The target was a polyketide cyclase from Bacteroidota. The site on it combined loops with neighboring strands, and the binder was a 122-residue nanobody, numbered sequentially along its chain rather than by an antibody scheme.

Target sequence: MASTITKTINIQASPERVWEFLNNLANWPQWAIHNVFSATPGENGYWNMEGPRGTQHVKMLSNQEFGILDQEFNDPVEGNWLVPCRVVAGSEGAHFMMTFTKPTAMPDEPFYKAVELIEQEMGKLKELLEKS

Starting nanobody: EVQVVESGGGLVQPGGSLRLSCAASGFSSGSRILLIGWYRQAPGNQHERVAIINRFGVTGYPDSVKGRFTISRDNAKNTGYLQMNSLKSEDTAVYYCATAISGEDGESKEYWGQGTQVTVSS

Predicted structure:
Amino acid sequence: MASTITKTINIQASPERVWEFLNNLANWPQWAIHNVFSATPGENGYWNMEGPRGTQHVKMLSNQEFGILDQEFNDPVEGNWLVPCRVVAGSEGAHFMMTFTKPTAMPDEPFYKAVELIEQEMGKLKELLEKS
Amino acid sequence: EVQVVESGGGLVQPGGSLRLSCAASGFSSGSRILLIGWYRQAPGNQHERVAIINRFGVTGYPDSVKGRFTISRDNAKNTGYLQMNSLKSEDTAVYYCATAISGEDGESKEYWGQGTQVTVSS
Repeated sequence: MASTITKTINIQASPERVWEFLNNLANWPQWAIHNVFSATPGENGYWNMEGPRGTQHVKMLSNQEFGILDQEFNDPVEGNWLVPCRVVAGSEGAHFMMTFTKPTAMPDEPFYKAVELIEQEMGKLKELLEKS
Repeated sequence: EVQVVESGGGLVQPGGSLRLSCAASGFSSGSRILLIGWYRQAPGNQHERVAIINRFGVTGYPDSVKGRFTISRDNAKNTGYLQMNSLKSEDTAVYYCATAISGEDGESKEYWGQGTQVTVSS
């Protein structure tokens, strides 16, 4: 089993609109319904992202020219890690991509279940952004 | 004036059950409850979140109560519930309901109730 998985979804909206929506972490509770219950600005560019297991601190490391939407997580005990994300132009609309790396200590089943929930969230994002 | 009112606290023996209610009122018809959370605080301790539920029904619990506590909500009544089963003495605390309530423009504000005492004692 791969320890790194990339999930993609095609969204029938301009890459600019998709990128701008996602670059604002305040928009995430609208679509990331399993993982992000609320998002408020915190210190040093980090946001306080409330979720089912508690609060995570997330900074958007982004660049619109290259479609970059990387999230840097900061934990006082576990340190930092990155979730690379991209928005690129497709033949029509945009492709949004997220890459997840399983921590070595994490069992496979919980990891792949978490990825399945994220895929559902990406479907919600598509529905939201395809409304005019 | 938004109000959040808890009820259902009391004294119960170890192994018993209680059901807490959290009723929210005083907000406009265009507003909605985005989140309902239950927090507890024992003397000398910080607040601990023991349950949370979003408007889509997704829930979260810490390991200390998982499997024993169940949060639910009734959106038509603007009310949240916390079913507490298999209660232990360490569950003794003041329990607070917190709600995040949206305005029509999408901005939200957090409201807390006054707390309700839960005491688990033999």

At the start, binder residues L35 in CDR1 and I52, N54 and V58 in CDR2 gathered around the target's F37. N54 also hydrogen-bonded to the backbone of target I33, binder F56 lay against that isoleucine, and V58 reached target H34. From the nanobody framework, R49 formed a salt bridge with target E50 and hydrogen bonds to the backbone of target G51 and P52. All structures and binding effects here are computed estimates, presumably reasonable but never measured.

Making L35I+F56N+V58T in this binder sent predicted binding sharply down. The mutations altered side chains that had met target F37, I33 and H34, and the variant could not be placed reliably. Polar replacements at 56 and 58 may have weakened the nonpolar packing, but their effects could not be separated from that of L35I.

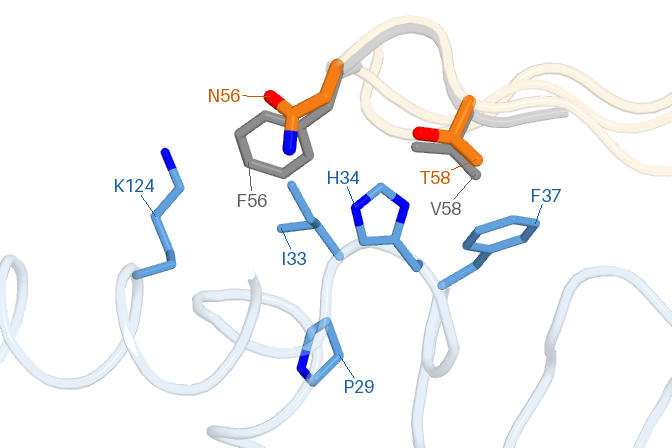
V58T and F56N are overlaid on the earlier pose near target I33, H34 and F37, with old side chains gray, new ones orange and target residues blue. Dashes in these pictures mark polar contacts in a single prediction; only those that persist from model to model count as bonds in the text.

N54L+V58Q+T59Y+G60M was computed to be highly unfavorable for binding. Leucine at 54 could not supply asparagine's side-chain hydrogen bond to target I33, and glutamine put a polar group where valine had met F37. Binder positions 59 and 60, which had only grazed target P52, also grew much larger. No dependable complex emerged to show which change mattered.

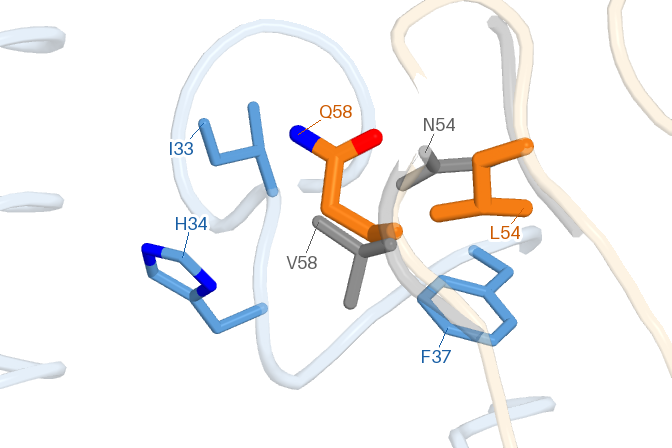
V58Q and N54L are laid onto the earlier pose beside target I33, H34 and F37.

With L35F+F56M+G60D+Y61R, the modelled affinity fell steeply, and the binder's position became uncertain. A rigid ring replaced the leucine against target F37, a flexible chain replaced the ring against I33, and charges arrived near P52. Either altered shape or poorly accommodated charge could have been responsible.

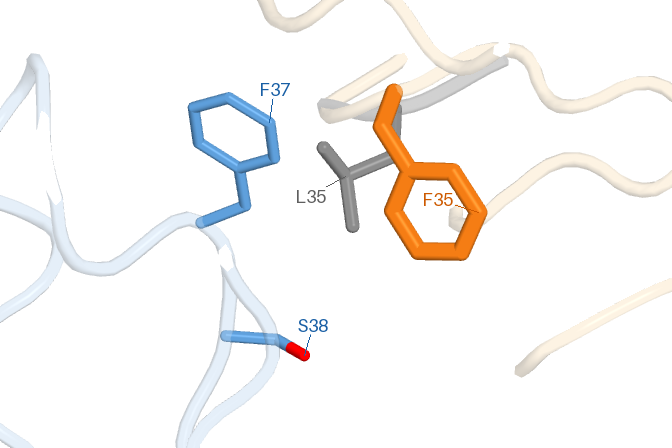
L35F is superimposed on the earlier pose with target F37 and S38.

The predicted affinity of the I52Y+N54D+F56S variant, set against the running best, came out far behind. Its contacts could not be assigned. Tyrosine added bulk beside target F37, serine removed the ring that had covered I33, and aspartate, although shaped like asparagine, lacked the amide that can donate a hydrogen bond to a backbone carbonyl.

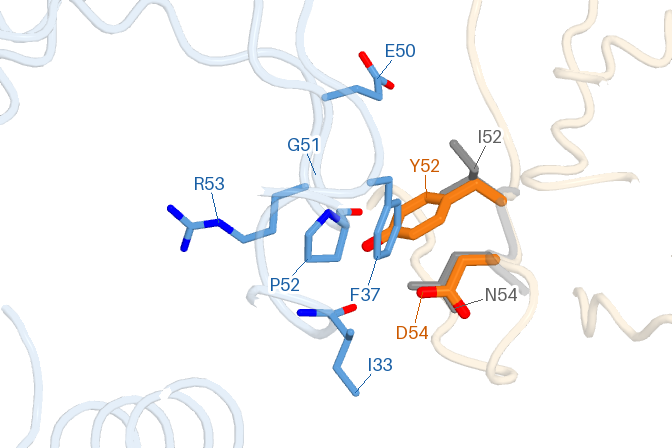
I52Y and N54D appear on the earlier pose near target I33, F37 and E50.

Carrying V58L alone, the binder was expected to bind much worse than the running best. Valine had rested against target H34 and F37, whereas the leucine variant found no well-defined placement. Leucine is also hydrophobic but is longer and branches farther from the backbone. That difference apparently suited this particular design poorly, though the contacts did not reveal why.

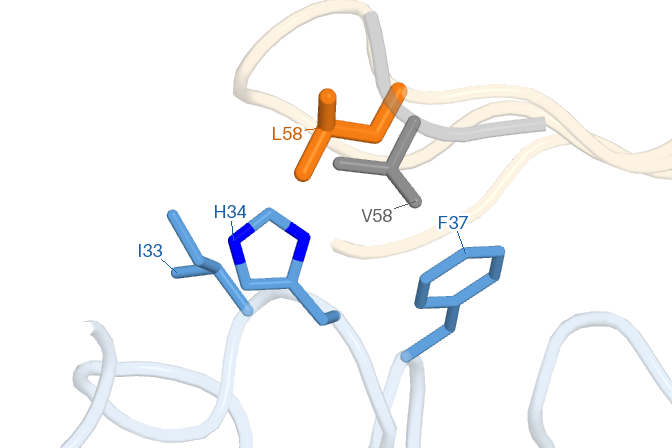
V58L is shown with target I33, H34 and F37.

In the modelled complex, V58L+A100S+G103D+S108T was a strongly affinity-reducing change. The mutated CDR3 residues had made no lasting contact with the target, and their replacements did not restore a credible binding mode in the presence of V58L. Their own effects remained unknown.

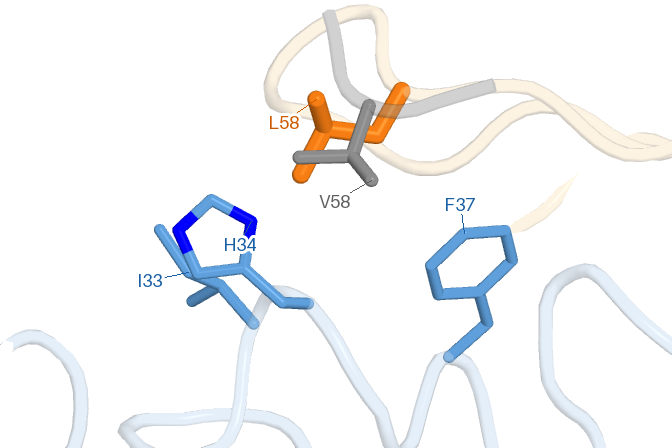
The V58L mutation of this variant is drawn beside target I33, H34 and F37.

When I52F+N54G+V58I was introduced, predicted binding dropped a long way, leaving no trustworthy geometry. Each mutated residue had touched target F37. Positions 52 and 58 stayed hydrophobic but grew, while glycine at 54 removed the amide directed at target I33 and may have loosened CDR2.

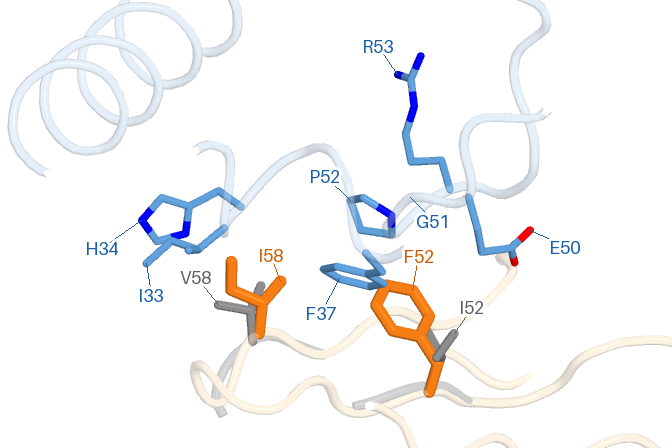
V58I and I52F are overlaid on the earlier pose around target H34, F37 and E50.

L35V+I52R+V58M+G60V was very unfavorable in the prediction. It again reshaped the cluster around target F37, this time adding a charged arginine, and put a branched side chain near target P52. Burying a charge is usually costly, but without a settled complex this was only a possible explanation.

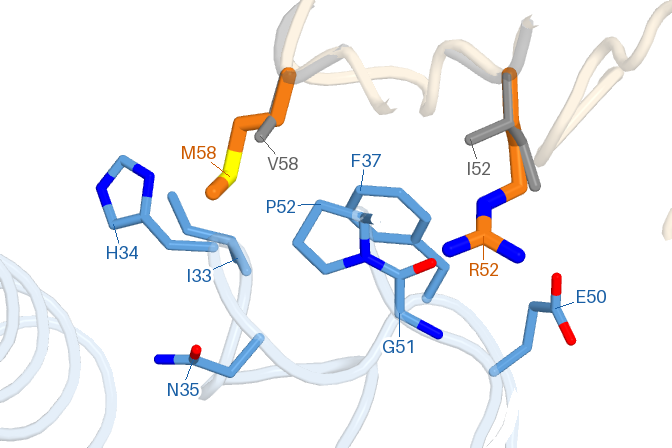
V58M and I52R are placed on the earlier pose near target H34, F37 and E50.

With L35Y+N54M+R55N, the computed affinity fell markedly, and no clear interface remained. Binder R55 had lacked a steady partner, so the likelier causes were the large tyrosine beside target F37 and the methionine that could not reproduce the hydrogen bond from N54 to target I33.

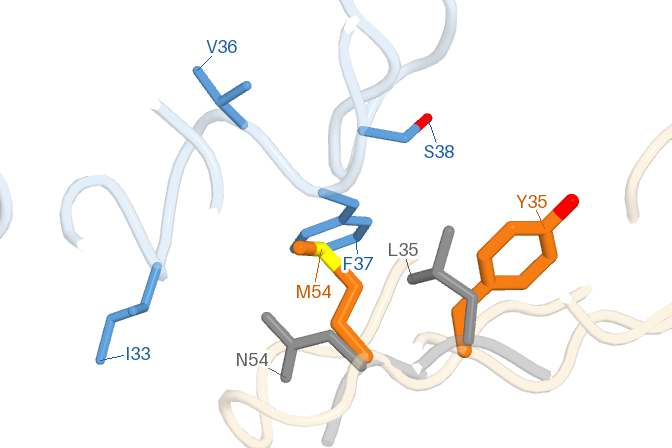
N54M and L35Y are laid onto the earlier pose with target I33, F37 and S38.

The expected affinity of the L35I+I52Y+N54P+F56Y variant came out far behind that of the running best, still the starting design. All the original residues had met target F37 or I33, and their successors could not be located with confidence. Proline both removed the amide at 54 and restricted the backbone, possibly distorting CDR2.

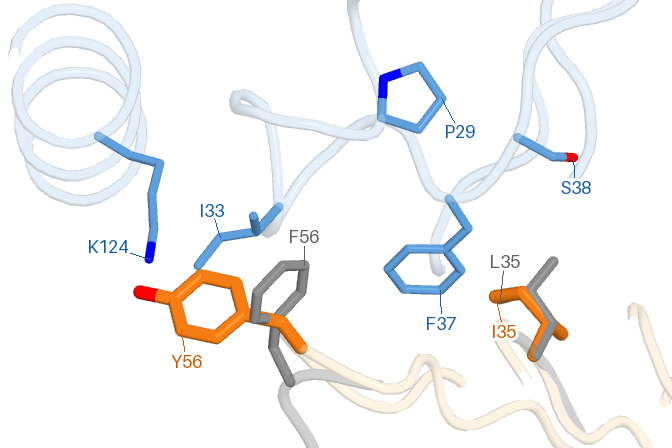
F56Y and L35I are superimposed on the earlier pose near target P29, I33 and F37.

Carrying L35A+F56H+A100T, the binder was predicted to bind better, and it became the running best. The small alanine still touched target F37, histidine kept a ring against I33, and threonine gave CDR3 position 100 a contact with target S38. The whole nanobody shifted: its L34 met target P29, its G106 made a backbone hydrogen bond to Q30, and its E107 reached A26, while its V58 left H34. Trimming residue 35 may have let the binder settle toward these helical residues, although no mutation was tested alone.

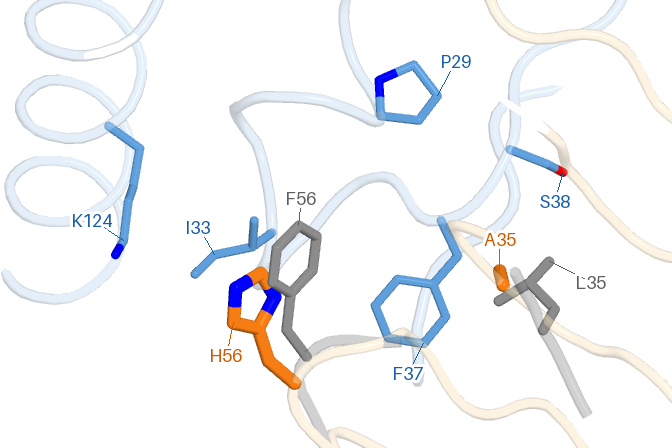
F56H and L35A are shown with target P29, I33, F37 and S38.

On this new background, I52D+H56N+E107G+S108K was modelled as a severely affinity-reducing change. Binder E107 had touched target A26 and made a backbone hydrogen bond to N27, while binder S108 had bonded to the backbone of A26 through both its main chain and its side chain. Flexible glycine and long lysine may have upset that arrangement. Aspartate beside target F37 and the loss of the ring on I33 were also plausible causes, since no reliable placement distinguished them.

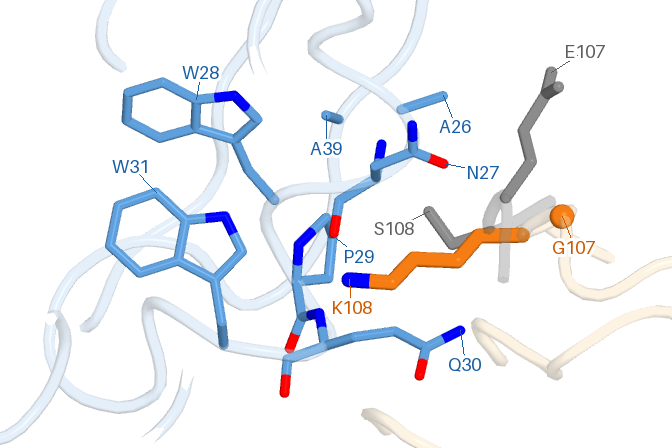
S108K and E107G are overlaid on the earlier pose near target A26, N27 and Q30.

Making E110K in the running best sent predicted binding sharply up, and the mutation was kept. The CDR3 glutamate had lain against target T40; lysine preserved that contact and added a salt bridge to target E50. Framework Y39 also gained packing and a hydrogen bond with E50, while binder E107 lost its backbone bond to target N27. Here the gain belonged to one mutation, most likely because it turned repulsion between acidic groups into attraction.

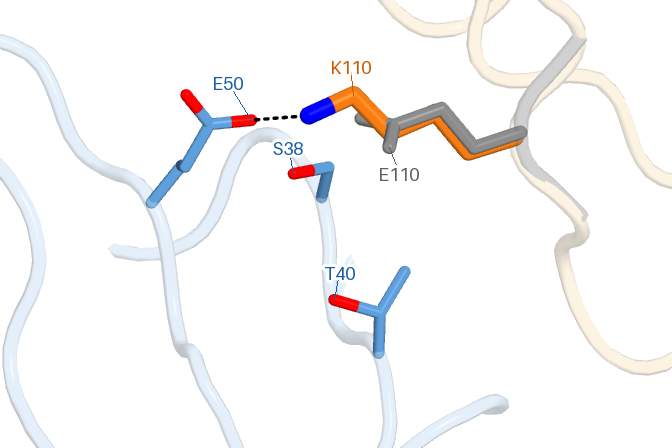
E110K is drawn with target S38, T40 and E50.

V58L+G60W+Y61F was predicted to be strongly unfavorable and gave no convincing complex. Binder V58 had contacted target F37, while G60 and Y61 had merely brushed target P52. Tryptophan may have been too large for a glycine position, but V58L had been damaging by itself earlier, so the cause stayed ambiguous.

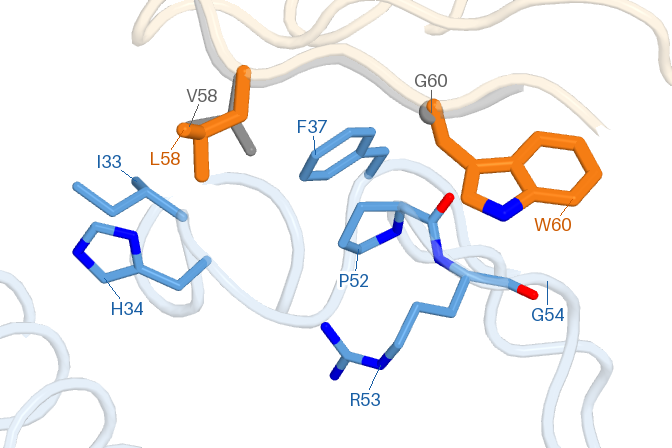
V58L and G60W appear on the earlier pose beside target H34, F37 and P52.

With R55L+V58L+S102L+G106L, the modelled affinity rose above that of the running best, and these mutations were retained. L55 packed against target Q30, which arginine had hardly reached, and L58 spanned target I33, H34 and F37, where valine had met only F37. In CDR3, position 102 switched from target Q30 to A26, and the backbone hydrogen bond at 106 moved from target Q30 to N24.

Elsewhere, binder R32 and T100 gained hydrogen bonds to target Q30 and S38, respectively, and binder S108 settled against target A26. Binder L34, Y39 and E107 lost their packing with target Q30, E50 and A26. The accommodation of V58L suggested that its effect depended on the surrounding mutations, but did not establish that it caused the gain.

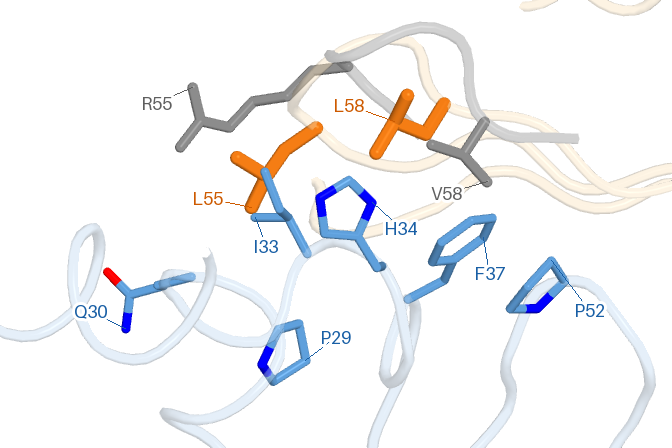
V58L and R55L are shown with target Q30, I33, H34 and F37.

The best design overall therefore carried L35A+R55L+F56H+V58L+A100T+S102L+G106L+E110K. It had a confidently modelled interface and was predicted to bind far better than the starting nanobody.

Final nanobody: EVQVVESGGGLVQPGGSLRLSCAASGFSSGSRILAIGWYRQAPGNQHERVAIINLHGLTGYPDSVKGRFTISRDNAKNTGYLQMNSLKSEDTAVYYCATTILGEDLESKKYWGQGTQVTVSS

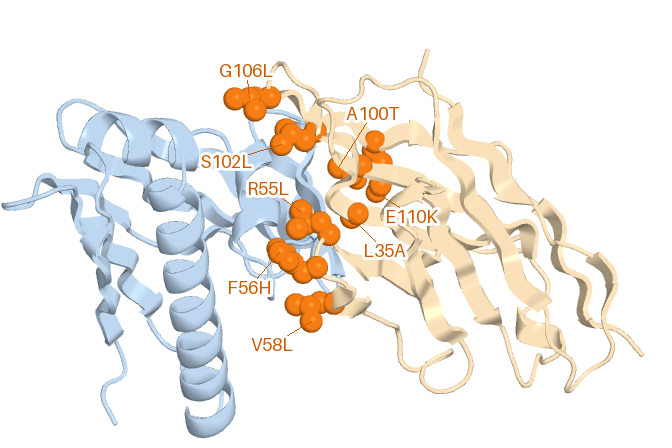
The final complex is shown with the target pale blue, the binder pale orange and the side chains changed from the start as orange spheres.

For this target, the predictions favored a compact, mostly aliphatic cluster around F37, made from binder A35, I52 and residue 58, with N54 bonding to the target's I33 backbone and a ring at 56 covering that residue. The clearest preference was for positive charge near target E50, where binder K110 joined R49 and the hydrogen-bonding Y39. The best design extended this core with a small hydroxyl side chain at 100 for target S38, leucines at 55 and 102 for target Q30 and A26, and hydrogen bonds from binder positions 32, 106 and 108.

The predictions disfavored an acidic residue at binder position 110, as well as combinations that put aromatic bulk at 35 or 52, placed charge at 52, replaced N54 or enlarged G60, although those latter changes were never isolated. Leucine at 58 fitted only one of the combinations tried, so even that conservative mutation had to be judged together with its neighbors.